Student: The target is an Archaeoglobus NTP pyrophosphohydrolase MazG-like domain-containing protein: MDYSQLAEKFIKEMYAKYMKRVNKPGNTPQPWYDFPREQLLSRLFEEIEELRGAVDKGDDENLKDELLDVANFCMYLWGKLTYLG

The starting antibody Fv is: VH: EVQLQESGPSLVKPSQTLSLTCSVTGDSMLLAIWSWIRKFPGNKLEYMGYIILDEFPVYHPSLKSRISITRDTSKNQYYLQLNSVTTEDTATYYCARGLFGYWGQGTSVTVSS VL: DIVLTQSPATLSVTPGDSVSLSCRASQSVDDYLHWYQQKSHESPRLLIKYADELVSGIPSRFSGSGSGTDFTLSINSVETEDFGMYFCQQRYALISTFGGGTKLEIK

A model of the two together, with the target as the first chain:
Amino acid sequence: MDYSQLAEKFIKEMYAKYMKRVNKPGNTPQPWYDFPREQLLSRLFEEIEELRGAVDKGDDENLKDELLDVANFCMYLWGKLTYLG
Amino acid sequence: EVQLQESGPSLVKPSQTLSLTCSVTGDSMLLAIWSWIRKFPGNKLEYMGYIILDEFPVYHPSLKSRISITRDTSKNQYYLQLNSVTTEDTATYYCARGLFGYWGQGTSVTVSS
Amino acid sequence: DIVLTQSPATLSVTPGDSVSLSCRASQSVDDYLHWYQQKSHESPRLLIKYADELVSGIPSRFSGSGSGTDFTLSINSVETEDFGMYFCQQRYALISTFGGGTKLEIK
């Protein structure tokens, strides 16, 4: 498996997580538009706290799941800084 | 095993600066949200602000002109400074980590002449 | 600021009763709503995160529900150690806010 193949699989999993966390009524949420950069950073660190909990418990399945949440908030913050800020 | 402990004066005069220290044991300060919360007489909680990395303190708008939250990772400590205090700042002050699963014991501060 | 309105302000019950505590937000907070217990002379203790996720080590008689603006903390068969203050907190906005609290007391 090369880099491109790994990245494609990971992005598919990230999108699946994004769709599960869509809860905003009447709208498809776009966190990179909807939230200021400070709030995106705060949420990123909230997901890092969940990740640290999974590491402490040795729970590899939950660790993989939390990595997707962390990656999504990294992408939202990066996208905001790159295209919107 | 993660423990937070507030320390500082219990009595401060009006117009002075309140300075509190949160000492952290059992954790590295590098990858977390470090918060200050206070509880007024009458059980009202106020989220004062937080720091993530030295570049990104976030403060309650009503306190923004007189609050500072800083950290010293070499001492495993972070700090609250609140300038120009009044009797309305009398409260129990808590430090907390993350989603607030880790709180300090609280330190009672009275602002009085 | 997002205002969280908790009701009732005080709830008097007998051990063994089942109860529900309400938290209503002035605007949607999605599921970024957390519940705390604070007993006399203690620090707040996190019970429920993200509206309905029970924190490890918290008794299963506690549960949370809701999303958006209306949230409920339920205690099935209240025990004597459950009496105290209960607060909701939102972390949807940049600056978090707390509800005014519900006091759970013995009848």
């Amino acid at each position: 498996m090369d880099y491109s193949q790994l990245a494609e699989k990971f992005i598919k999993e990230m999108y699946a997580k994004y769709m599960k966390r869509v809860n905003k009524p009447g709208n498809t949420p776009q966190p990179w538009y909807d939230f200021p950069r400070e709030q995106l950073l705060s949420r990123l660190f909230e997901e890092i706290e969940e990740l640290r909990g999974a590491v402490d418990k040795g729970d590899d399945e939950n660790l993989k799941d939390e990595l997707l949440d962390v990656a999504n908030f990294c992408m939202y913050l990066w996208g905001k800084l790159t295209y919107l800020g | 095993e993660v423990q937070l402990q507030e320390s500082g004066p219990s009595l401060v005069k009006p117009s002075q600066t309140l300075s509190l220290t949160c000492s952290v044991t059992g954790d590295s300060m590098l990858l977390a949200i470090w918060s200050w919360i206070r509880k007024f007489p009458g059980n009202k909680l106020e989220y004062m602000g937080y720091i993530i990395l030295d570049e990104f303190p976030v403060y309650h708008p009503s306190l923004k002109s007189r609050i500072s939250i800083t950290r010293d990772t070499s001492k495993n400590q972070y700090y609250l400074q609140l300038n120009s205090v009044t009797t309305e700042d009398t409260a129990t002050y808590y430090c907390a980590r993350g989603l607030f699963g880790y709180w300090g014991q609280g330190t009672s501060v009275t602002v009085s002449s | 600021d997002i205002v969280l309105t908790q009701s009732p302000a005080t709830l008097s019950v007998t051990p063994g009763d089942s109860v529900s505590l309400s938290c209503r937000a002035s605007q949607s907070v999605d599921d970024y709503l957390h519940w705390y217990q604070q007993k006399s002379h203690e620090s707040p203790r996190l019970l429920i995160k993200y509206a309905d996720e029970l924190v490890s080590g918290i008794p299963s008689r506690f549960s949370g529900s809701g999303s958006g603006t209306d949230f409920t903390l339920s205690i099935n068969s209240v025990e004597t150690e459950d009496f105290g203050m209960y607060f909701c907190q939102q972390r949807y906005a940049l600056i978090s806010t707390f509800g005014g609290g519900t006091k759970l007391e013995i009848k």

Tutor: All structures and binding outcomes here are computed predictions, not measurements.

Student: Numbering each chain sequentially, take heavy Y to F at position 50, L to T at 53 and R to H at 97, plus light Y to F at 92. Is that neutral for binding?

Tutor: Yes, predicted neutral, so the start remains the running best. Heavy 50 and 53 largely lose their packing on target S42 and F45, and heavy 97 its salt bridge to target E49; the contacts don't explain why this is tolerated. Light F92 keeps its contacts without the hydroxyl.

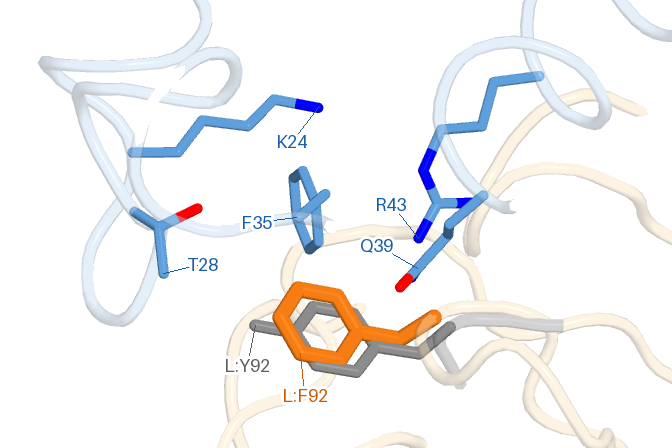
Light Y to F at position 92 near target F35, Q39 and R43, with the old side chain gray, the new orange and the target blue. Here and below, any dashes link polar atoms that lie close in one sampled model; a bond that most other predictions lack is treated as absent in the text.

Student: Assume heavy D to N at position 27, I to V at 33, R to N at 97 and G to N at 98. Does predicted binding drop?

Tutor: No, it's predicted to stay level, and the start stays. Salt bridges to target R52 and E49 disappear, perhaps offset by new packing nearby and heavy N97's hydrogen bond to target E49.

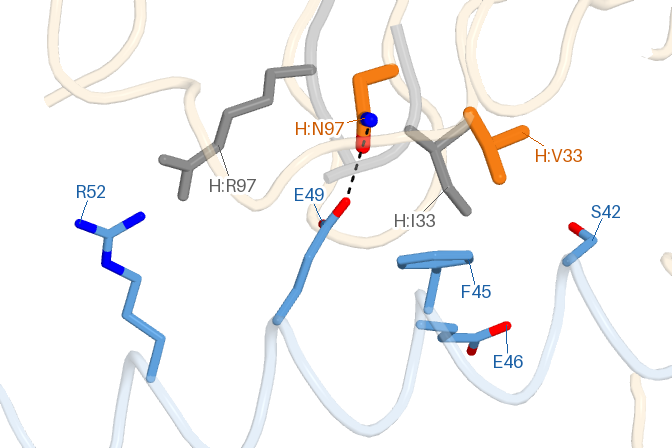
Heavy I to V at position 33 and R to N at 97, near target S42, F45 and E49.

Student: Following heavy I to F at position 52 and L to S at 99, how does the binder compare?

Tutor: It's predicted to bind far worse and is set aside. The old residues rest against target S42, F45 and E46, but the variant can't be placed reliably, leaving no new contacts to interpret.

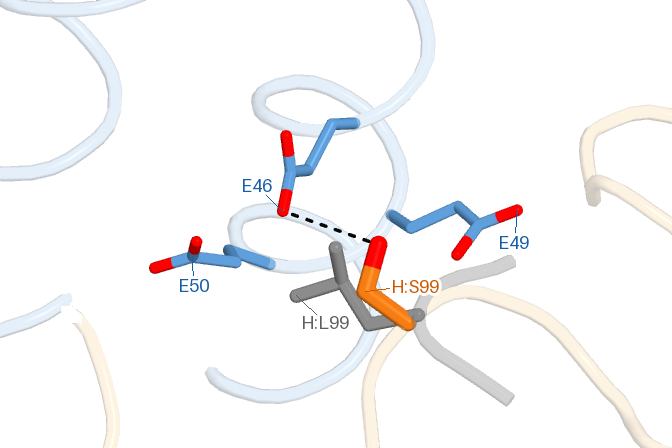
Heavy L to S at position 99, near target E46, E49 and E50.

Student: Tell me whether affinity improves with heavy I to F at position 52 and E to R at 55, plus light D to E at 31 and Y to L at 92.

Tutor: Yes, predicted affinity improves, making this the running best. Light E31, longer than aspartate, reaches a target salt bridge with R21 and a hydrogen bond with N27. Heavy F52 lies against target F45, light L92 still covers target F35, and heavy R55 makes no lasting contact. No single mutation can take the credit.

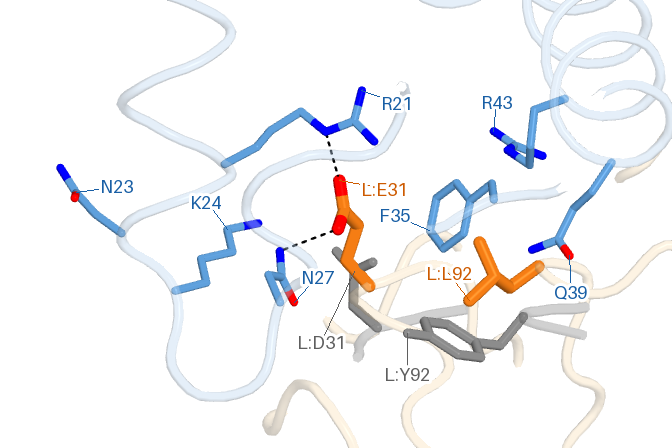
Light Y to L at position 92 and D to E at 31, near target R21, N27 and F35.

Student: Is it neutral to combine heavy D to W at position 27, I to R at 33, F to V at 52 and L to H at 99?

Tutor: No, it's predicted to be detrimental and isn't kept. Heavy R33 pairs with target E46 but approaches the like charge of target R43. The salt bridge to target R52 goes, and heavy Y50 and F56 leave target F45, which may weaken the hydrophobic patch.

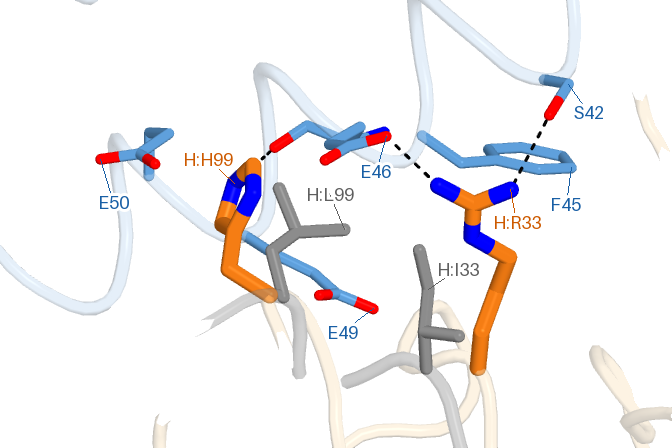
Heavy I to R at position 33 and L to H at 99, near target S42, E46 and E49.

Student: Assume heavy F to L at position 100 and light L to Y at 92. Does binding drop?

Tutor: Yes, it's predicted to drop, so neither stays. Light Y92 regains a backbone hydrogen bond to target R43, but heavy L100 only grazes target E50, and heavy Y50 again loses target F45.

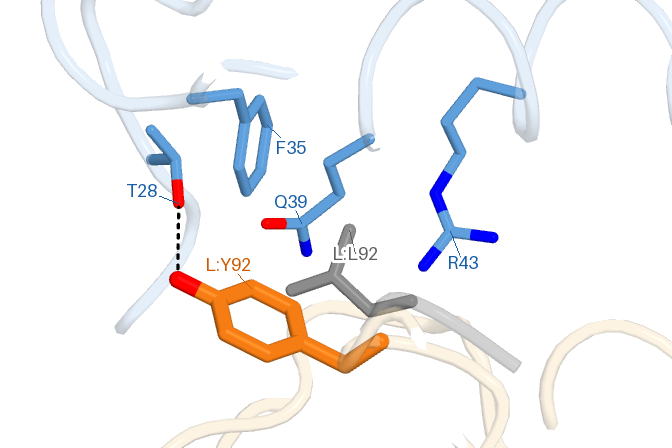
Light L to Y at position 92, near target F35, Q39 and R43.

Student: Following heavy L to G at position 53 and L to S at 99, how does binding compare?

Tutor: It's predicted to be better, and both join the running best. Heavy 99 trades packing on target E46 for hydrogen bonds to target E49, plausibly suiting this acidic helix. Heavy 53 has no stable contact either way. The same serine features in the far worse third step, so context seems to matter.

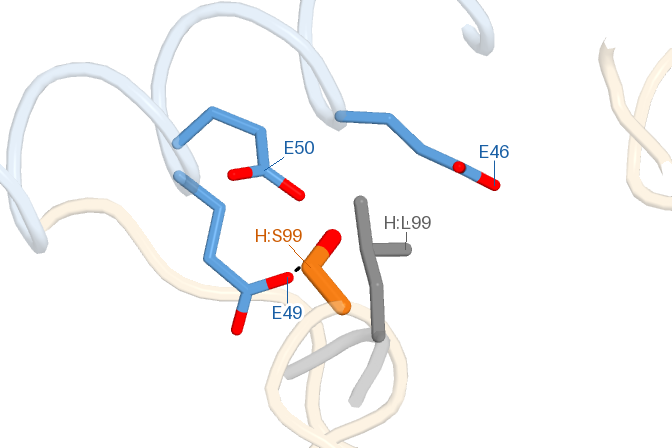
Heavy L to S at position 99, near target E46, E49 and E50.

Student: Does affinity improve with heavy A to S at position 32 and F to I at 52?

Tutor: No, predicted affinity drops sharply, and both are discarded. Heavy S32 gains hydrogen bonds to target E49 and R52, and heavy I52 still meets target F45. However, heavy L31 loses target I48 and R52, and heavy I33 its backbone bond to target E49, possibly outweighing the gains.

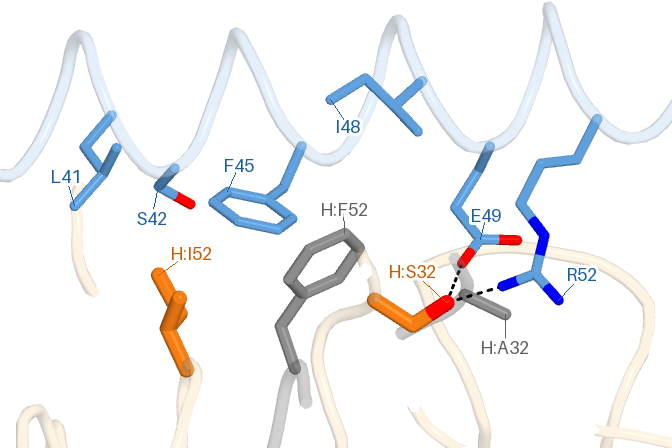
Heavy A to S at position 32 and F to I at 52, near target F45, E49 and R52.

Student: Is heavy D to G at position 27 neutral?

Tutor: Yes, predicted neutral; the running best keeps aspartate. The salt bridge to target R52 seems dispensable, perhaps because heavy S28 picks up a backbone hydrogen bond there.

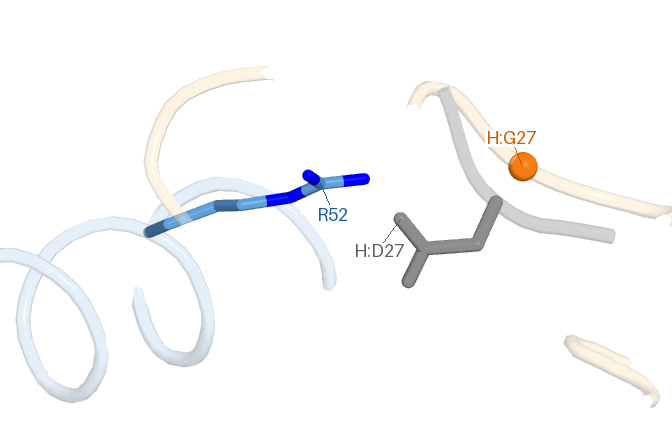
Heavy D to G at position 27, near target R52.

Student: Assume heavy S to N at position 99, with light D to Y at 30, Y to F at 32 and Y to D at 50. Does binding drop?

Tutor: Yes, it's predicted to drop steeply, so none is kept. Light 30 gives up hydrogen bonds to target T28 for packing on target P29 and F35. Light D50 loses target E50, possibly through charge repulsion, and heavy 99 shifts its bonding from target E49 to E50.

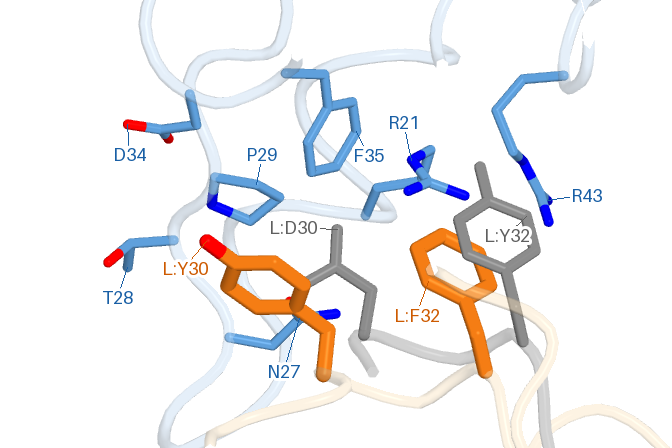
Light D to Y at position 30 and Y to F at 32, near target T28, F35 and R43.

Student: Following heavy L to R at position 31, F to L at 56 and S to H at 99, plus light A to H at 93, how does it compare?

Tutor: Predicted binding is far worse, and the running best stands. Heavy R31 puts positive charge beside target R52, heavy L56 loses target L41 and F45, and heavy H99 lacks serine's bonds to target E49. Any of these could contribute.

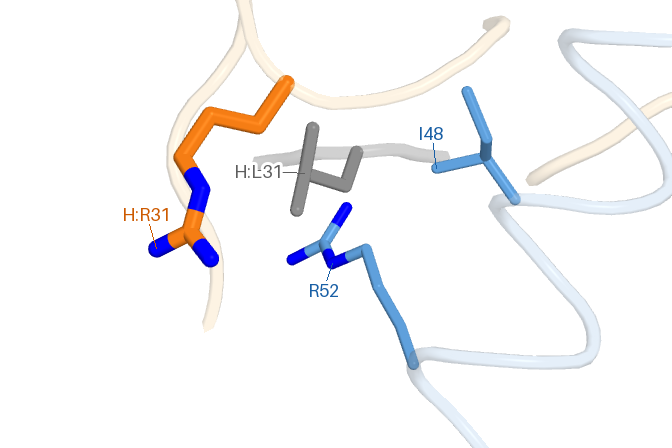
Heavy L to R at position 31, near target I48 and R52.

Student: Tell me whether heavy F to S at position 100 improves affinity.

Tutor: Yes, predicted affinity improves, giving a new running best. The ring's packing on target E49, E50 and G53 goes, while light L92 gains target R43. The contacts don't clearly explain it; perhaps a small polar residue suits the acidic surface better than phenylalanine or leucine.

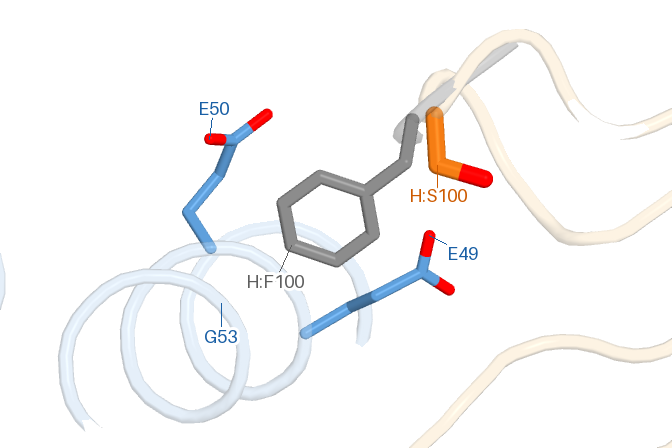
Heavy F to S at position 100, near target E49, E50 and G53.

Student: Is heavy F to N at position 52 with light D to E at 30 neutral?

Tutor: No, it's predicted to be very detrimental and is dropped. Heavy N52 keeps target F45 but loses I48, and light E30 loses one hydrogen bond and its packing with target T28.

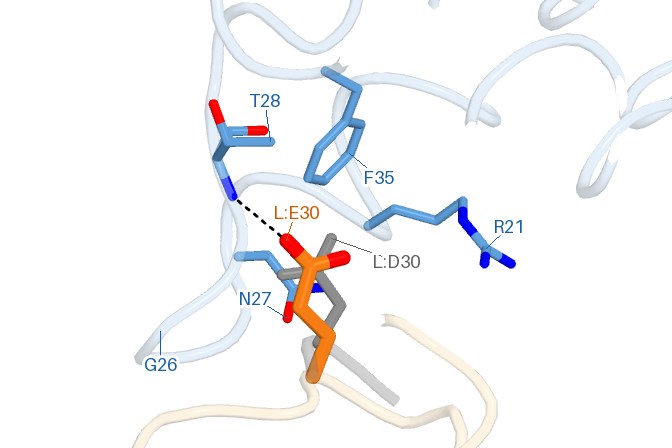
Light D to E at position 30, near target N27 and T28.

Student: Assume light Y to Q at position 50. Does binding drop?

Tutor: No, it's predicted to stay level, and tyrosine remains. Glutamine loses the hydrogen bond and packing with target E50, suggesting they contribute little.

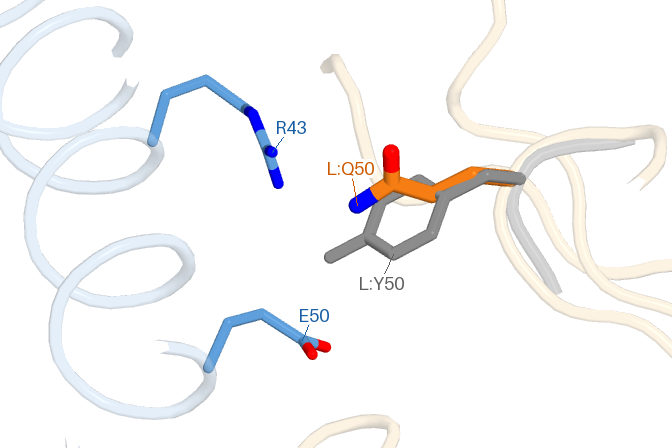
Light Y to Q at position 50, near target R43 and E50.

Student: Following heavy F to L at position 52, how does the binder compare?

Tutor: It's predicted to bind far worse, so phenylalanine stays. Leucine touches target L41 and F45 but loses I48, and heavy 31 to 33 shed contacts too. This lone mutation suggests the ring supplies a shape that hydrophobicity alone can't replace.

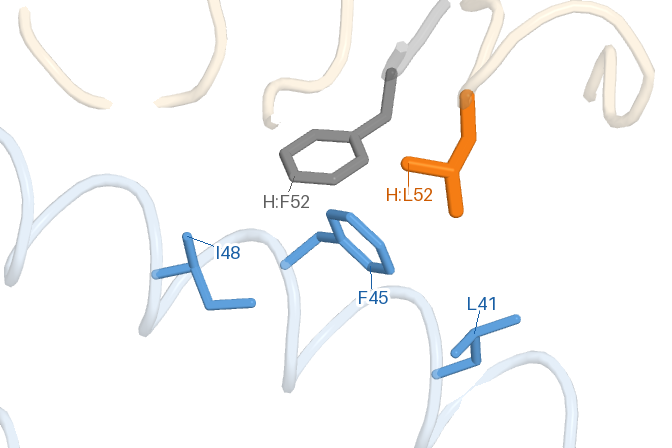
Heavy F to L at position 52, near target L41, F45 and I48.

Student: Which design is best overall?

Tutor: The one from the twelfth step, predicted to bind far better than the start, with a confidently modelled interface. It carries heavy F52, G53, R55, S99 and S100, and light E31 and L92: VH: EVQLQESGPSLVKPSQTLSLTCSVTGDSMLLAIWSWIRKFPGNKLEYMGYIFGDRFPVYHPSLKSRISITRDTSKNQYYLQLNSVTTEDTATYYCARGSSGYWGQGTSVTVSS VL: DIVLTQSPATLSVTPGDSVSLSCRASQSVDEYLHWYQQKSHESPRLLIKYADELVSGIPSRFSGSGSGTDFTLSINSVETEDFGMYFCQQRLALISTFGGGTKLEIK

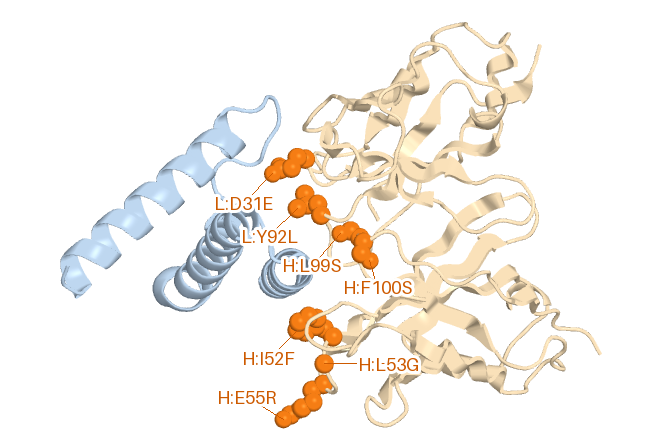
The final complex, with the target pale blue, the binder pale orange and side chains that differ from the start as orange spheres.

Student: What does this target want from a binder?

Tutor: The predictions favor hydrophobic cover for target F45 and I48, most clearly from heavy F52, alongside heavy L31, I33, Y50 and F56. Beside target E46, E49 and E50, they favor serines at heavy 99 and 100, with salt bridges from light R91, heavy R97 and light K49. Acidic light D30 and E31 engage target R21, N27 and T28, while light L92 covers target F35.

They disfavor smaller residues at heavy 52. Less certainly, since these mutations come in groups, they disfavor replacing light D30 or placing arginine beside target R43 or R52.